The starting design, a 66-residue minibinder, had no well-defined position on its target, a NUDIX hydrolase from Actinomycetes. All structures and binding outcomes here were predicted in silico from modelled interfaces, and none was measured.

Target sequence: MPVHNSHCSYCGTAYVPESAWPRVCANCGETTWLNPLPVALVMMPIIGEDGRTGLLTVRRGIEPQLGEIGLPGGFIEEGESWQQGAVRELWEETGLRADVAEVELADVLSAPSHVILLFGRVKPRPVEDLAELTAERVRTLSNGETLELVVVDHAQPLAFPLHTEMSDRFFAALG

Starting design: MKKPLEIGLVYNPKKDKIVIYVSQQLDKDVSLQFWKKTKPATPEKVKEMLKEAKEIIKELKKEGKV

Here is the predicted structure of the unmutated complex.
């Protein structure tokens, strides 16, 4: 039965089960660390026809939390800045673009699941900019990861507690 | 044309849970979500959540959202 990180990635020698990190391989001597993974997320304000400010979310088409709404985002990849990762994920999941140079850090939060979340605020967009981003289009663009774009206009539960916290802060700051 | 309120449902087979939500279409395929609840996918929980959704719709009509 496979156990994650149970063997040295350099030579394949088994570690002592549940040994502390970092680990030094008994056979090859290489040291391996276990680090949190970085996720970039996008907070895009959406200005409604009535002038009210909402927040862009996506209805999730995949696990975890299939069917719930959350902020666009995903893992930052090797070779890109966190701002580049945020903008790339926004495009991949929604078809919306943002300028990397205009991404502002809203906050950095640590999740219990060994993930660090970087929340990037981008320029507000009028709701009219979403008009051609149909459910069919975003499902195709995102290979089913996004079922539809959803605007929220008040604090409400999102797919993940830390997304909910940042959404709560966003709406509290409007007012 | 008036933009109707909708009740949506999404079943999560891996967790055996159902998301029920109240939304309004802002555009053909973009929606505004007003409320949601997620519970185990049992008939009793679905009935309960649909009753809550009807109350949310009632409140939204009272506030002039529809």
């Amino acid at each position: 039965m496979p156990v994650h990180n149970s063997h040295c990635s350099y030579c394949g020698t088994a570690y002592v089960p549940e040994s502390a990190w970092p680990r030094v391989c008994a056979n090859c001597g290489e040291t391996t660390w276990l680090n949190p993974l970085p996720v970039a997320l996008v907070m895009m304000p959406i200005i409604g026809e009535d002038g009210r400010t909402g927040l862009l979310t996506v209805r999730r088409g995949i696990e975890p939390q299939l069917g719930e709404i959350g902020l666009p985002g995903g893992f930052i990849e090797e070779g890109e800045s966190w701002q580049q990762g945020a903008v790339r994920e926004l495009w991949e999941e929604t078809g919306l673009r943002a300028d990397v140079a205009e991404v502002e850090l809203a906050d950095v939060l640590s999740a219990p699941s060994h993930v660090i979340l970087l929340f990037g605020r981008v320029k507000p967009r009028p709701v009219e900019d979403l008009a051609e981003l149909t459910a069919e289009r975003v499902r195709t663009l995102s290979n089913g990861e996004t079922l539809e774009l959803v605007v929220v206009d008040h604090a409400q539960p999102l797919a993940f507690p830390l997304h909910t916290e940042m959404s709560d802060r966003f709406f509290a700051a409007l007012g | 044309m008036k933009k109707p309120l909708e009740i949506g449902l999404v079943y999560n087979p891996k967790k055996d849970k159902i998301v029920i939500y109240v939304s309004q279409q802002l555009d053909k395929d973009v929606s505004l979500q007003f409320w949601k609840k997620t519970k185990p996918a049992t008939p009793e929980k679905v009935k309960e959540m649909l009753k809550e959704a009807k109350e949310i719709i009632k409140e939204l009509k009272k506030e002039g959202k529809v």

Each mutant was built from and compared with the reference, the best design up to that point. Substitutions always refer to the binder.

Q33→M/F34→Q exchanged an amide for a thioether and an aromatic ring for an amide in the binder's third strand. Like every residue of the starting design, Q33 and F34 had no assignable target partners. The mutant ranked worse and was set aside. Its own placement was also uncertain, so contacts could not explain the result.

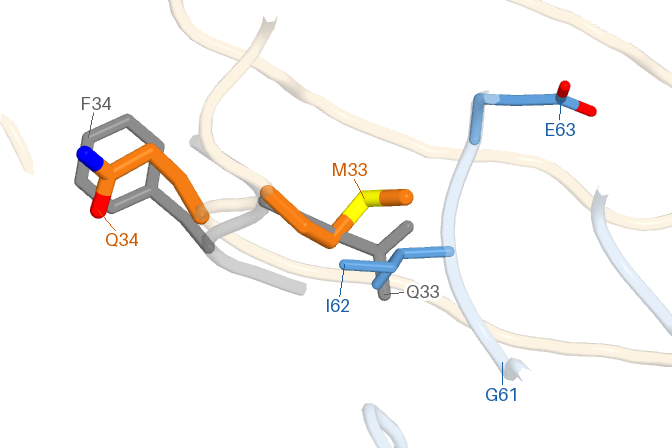
Q33→M/F34→Q near target G61, I62 and E63, with the old binder overlaid on the new pose (old side chains gray, new ones orange, target residues blue). The close-ups each come from a single predicted structure, whose polar contacts are dashed; only those that persist from model to model count as bonds in the text.

K15→Q/Q33→M paired the same methionine with removal of a positive charge from a loop. Predicted affinity was lower. No reliable binding mode emerged, and the effects of the two substitutions could not be separated.

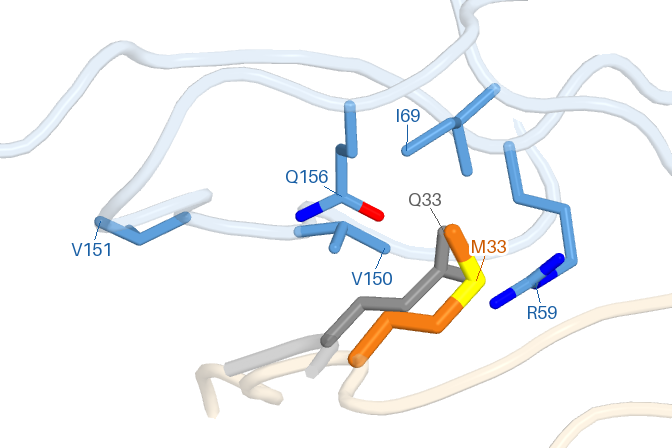
Q33→M with target R59, I69, V150, V151 and Q156.

Y21→E/Q33→W replaced a second-strand aromatic ring with a carboxylate and put a bulky indole at position 33. It underperformed in silico, and the binder's location stayed unresolved.

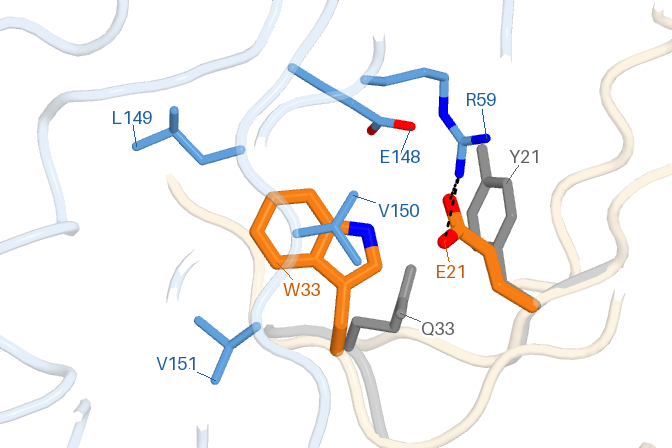
Y21→E/Q33→W near target R59 and E148 to V151, with the old binder overlaid on the new pose.

S31→E/Q33→V turned two neutral polar residues of the third strand into an acid and a branched hydrophobic residue. The pair was predicted to destabilize the complex. Although valine generally suits strands, the mutant had no dependable interface to interpret.

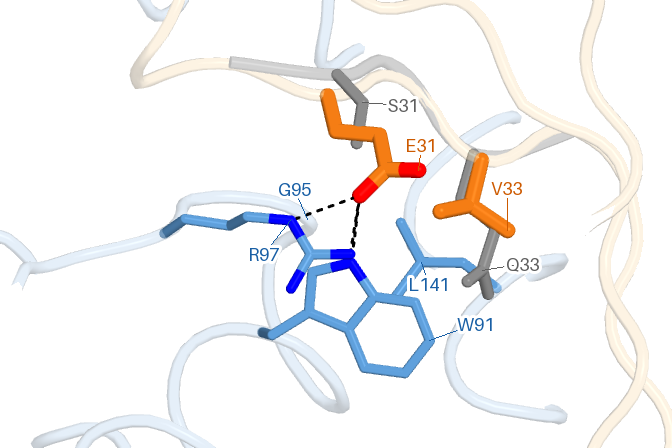
S31→E/Q33→V near target W91, G95, R97 and L141, with the old binder superposed on the new pose.

D27→A/F34→M removed a negative charge from the second strand and swapped the ring at position 34 for a flexible chain. This mutant was predicted to bind more weakly, with its orientation still in doubt.

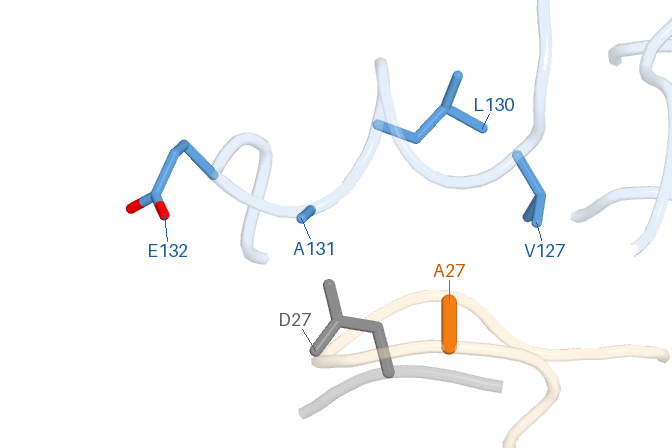
D27→A with target V127, L130, A131 and E132.

Y11→L/N12→Y in effect moved a tyrosine one place along the first strand, and thus to its opposite face. It ranked below the reference, and no trustworthy contacts were available to show why.

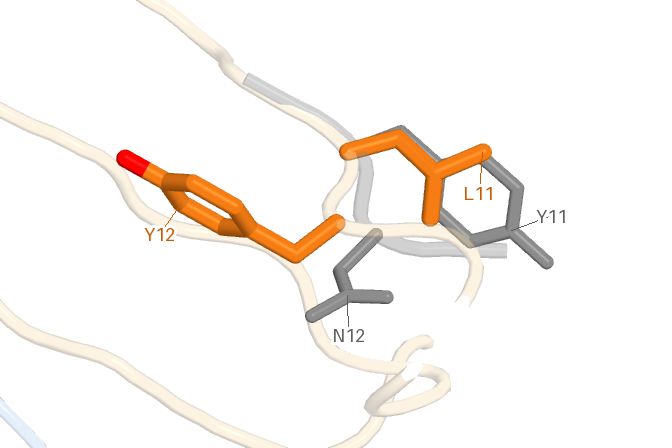
Y11→L/N12→Y, with the old binder overlaid on the new pose and no target residue near enough to draw.

D29→N/Q33→N neutralized a loop carboxylate and shortened the side chain at position 33 by one methylene. Predicted affinity fell, and the binder again lacked a settled site.

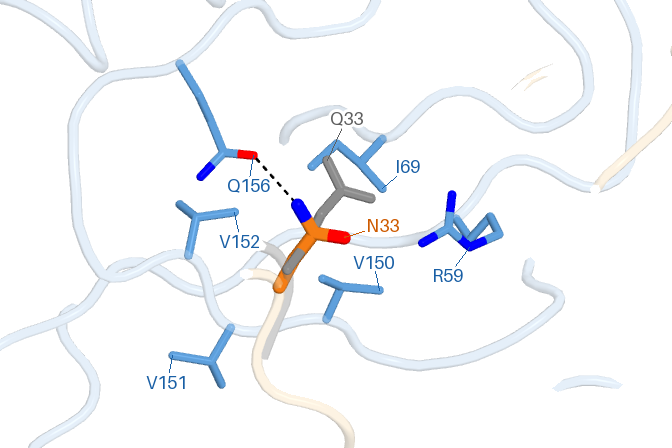
Q33→N with target R59, I69, V150 to V152 and Q156.

Y21→I/F34→R replaced two aromatic residues, one with an aliphatic side chain and the other with a cation. In silico, the combination underperformed. Its placement was too uncertain to support a structural explanation.

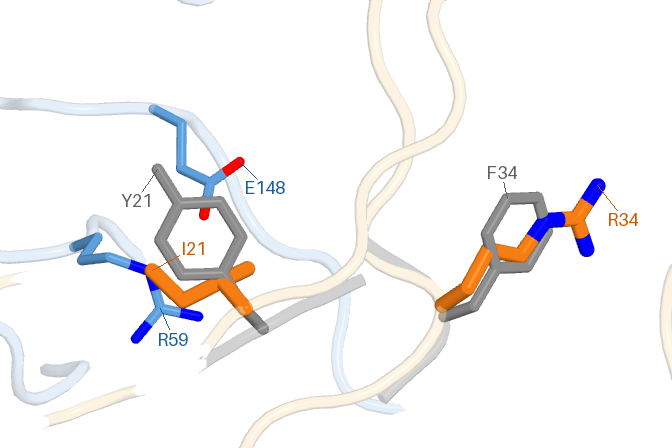
Y21→I/F34→R near target R59 and E148, with the old binder superposed on the new pose.

N12→F/Y21→D added a ring to the first strand and traded one in the second for a short acid. Weaker binding was predicted, without a defined interface.

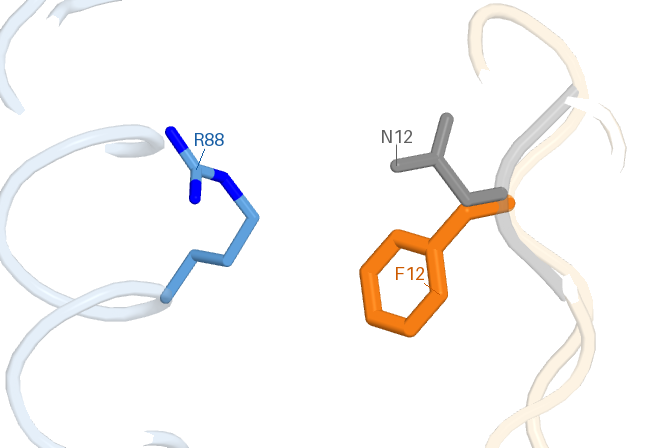
N12→F near target R88, with the old binder overlaid on the new pose.

Y21→Q/Q33→H kept hydrogen-bonding groups at both positions while changing their shapes. The mutant ranked worse and could not be placed reliably, so the starting design remained the reference.

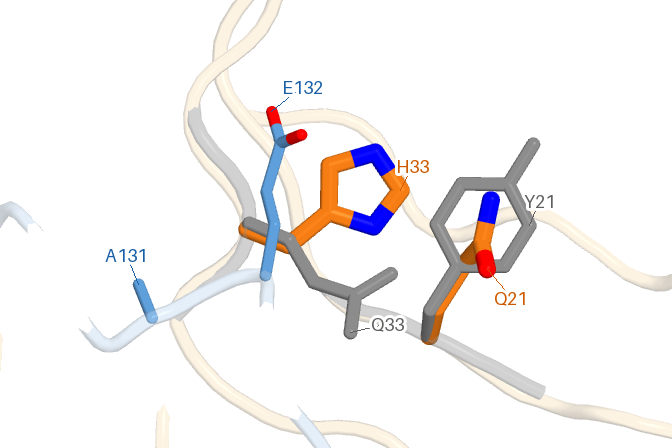
Y21→Q/Q33→H near target A131 and E132, with the old binder superposed on the new pose.

D29→N/K36→I removed a negative charge from the loop and a positive one from the third strand, neither with a known partner. It ranked far better and became the reference. The binder now had a defined position, in which N29 donated a hydrogen bond to the backbone of target A131 and rested against target T134. Binder I36 only grazed target R59, G67, E68, Q156 and P157. Asparagine can donate a hydrogen bond where a charged aspartate cannot, and the β-branched isoleucine may have steadied the strand. Neither substitution could be credited alone, and D29→N had underperformed when paired with Q33→N.

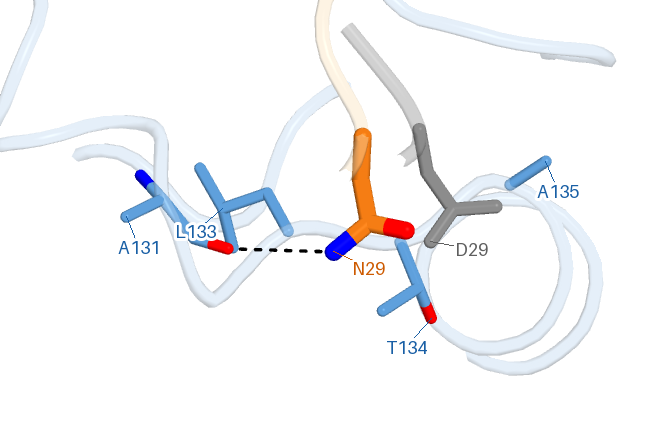
D29→N with target A131, L133, T134 and A135.

D27→A trimmed a second-strand aspartate that had been in marginal contact with V127 and E128 of a target helix. Predicted affinity was much higher, and the alanine was carried forward. A27 sat against target A131. Binder N29 gave up its contacts with target A131 and T134 and formed a backbone-to-backbone hydrogen bond with target L149, while binder T38 lost a hydrogen bond to target E68. Removing a carboxylate from beside an acidic and a hydrophobic residue probably eased repulsion and the cost of shedding water, letting the binder settle against the target strand. The same substitution had ranked worse alongside F34→M in the starting design, so its benefit appeared to depend on the surrounding sequence.

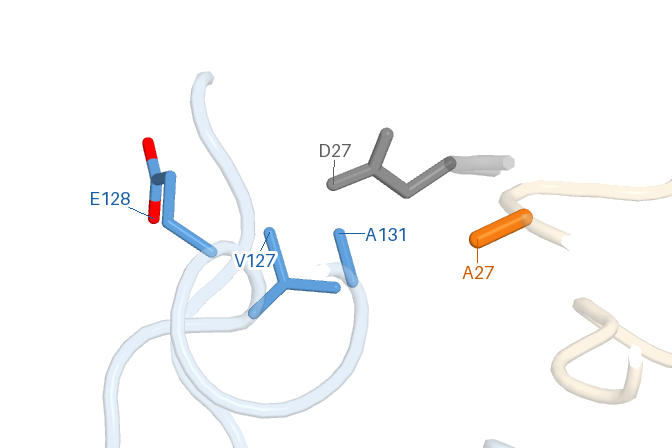
D27→A with target V127, E128 and A131.

I36→R restored a positive charge where isoleucine had lightly brushed target R59, G67, E68, I69, Q156 and P157. It was predicted to destabilize the complex severely and was not kept. R36 lay against target E68 and formed a salt bridge with it, but contacts shifted elsewhere. Binder V10 moved from target L66 to L147, and binder L26 met target V127 and V151. Meanwhile, target L149 lost both its backbone hydrogen bond with binder N29 and its contact with binder V30. The new ion pair apparently could not offset the disturbed strand pairing. Because lysine had occupied this position in all the poorly placed designs, a long cationic side chain seemed less suitable here than a compact hydrophobic one.

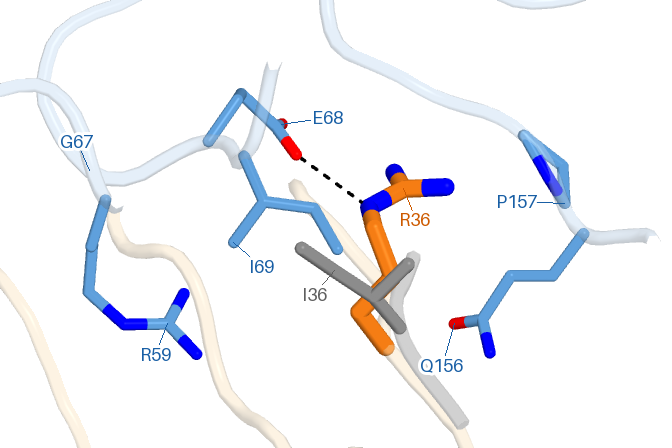
I36→R with target R59, G67, E68, I69, Q156 and P157.

V10→M lengthened a first-strand side chain that had rested on target L66 and G67. The mutant underperformed in silico, and valine was retained. M10 kept both partners and also reached target L147, so the contacts did not account for the decline. Methionine's greater flexibility and lower strand propensity may have outweighed the added contact.

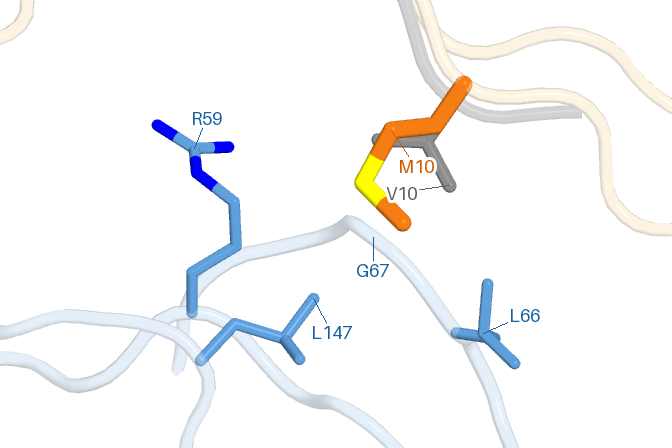
V10→M with target R59, L66, G67 and L147.

Q25→R/A27→W enlarged two second-strand residues, of which Q25 had no persistent partner and A27 touched target A131. The mutant was predicted to bind more tightly and became the reference. R25 formed a salt bridge with target E148, and W27 spread across target V127, L130 and A131. Charge complementarity and fuller coverage of the helix's hydrophobic face were both plausible contributors, although neither was tested alone.

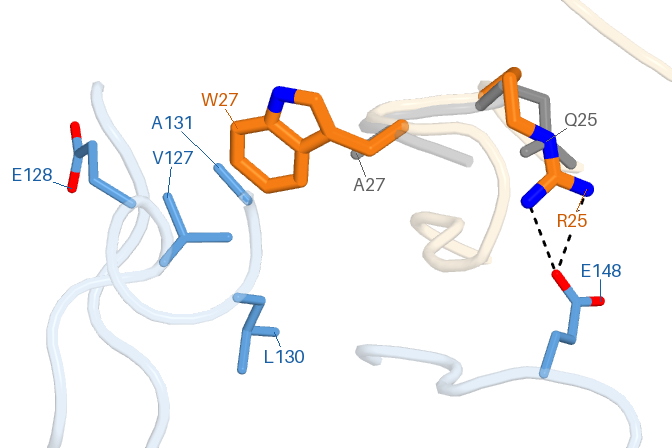
Q25→R/A27→W with target V127, E128, L130, A131 and E148.

This last mutant was the best overall. It differed from the starting design by Q25→R/D27→W/D29→N/K36→I, ranked far better than it, and had a confidently predicted interface.

Final design: MKKPLEIGLVYNPKKDKIVIYVSQRLWKNVSLQFWIKTKPATPEKVKEMLKEAKEIIKELKKEGKV

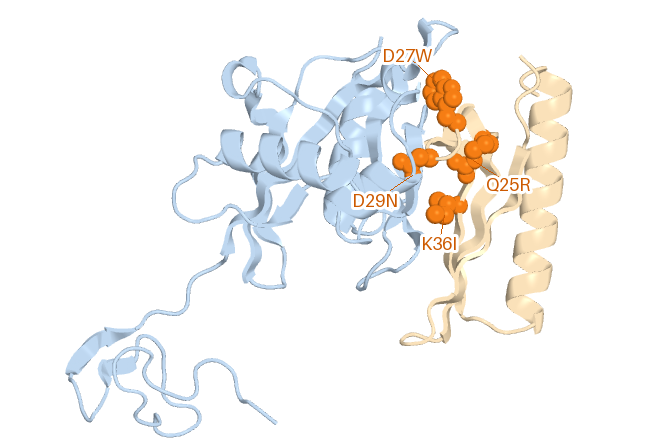
The whole final complex, with the target pale blue, the binder pale orange and the side chains that differ from the start as orange spheres.

Overall, the predictions favored a binder that paired its backbone with the target strand containing L149 and V151, using N29, S31 and Q33. Polar side chains supported this pairing, with binder S31 hydrogen bonding to target E148 and binder Q33 to target R59 and Q156. Between and beside them, hydrophobic binder residues filled in, V30 against target L130 and L149, and L32 against target V151 and D153. On the neighboring target surface, binder V10 and V19 covered L66 to E68, binder Y21 leaned on R59, and binder N12 and T38 hydrogen bonded to E63 and E68, respectively. Every mutant that altered binder N12, Y21, S31, Q33 or F34 ranked worse, though each was a double substitution in a poorly placed design, so the case for keeping any one of them was only suggestive.

At the other varied binder positions in the interface, the predictions favored an uncharged, hydrophobic residue at 27, isoleucine over arginine at 36 and valine over methionine at 10. A neutral amide at 29 and a cation at 25 facing target E148 were each favored as part of a pair. The features to avoid were an acid beside target V127 and E128, and longer side chains that gained a local contact at the expense of backbone pairing with target L149.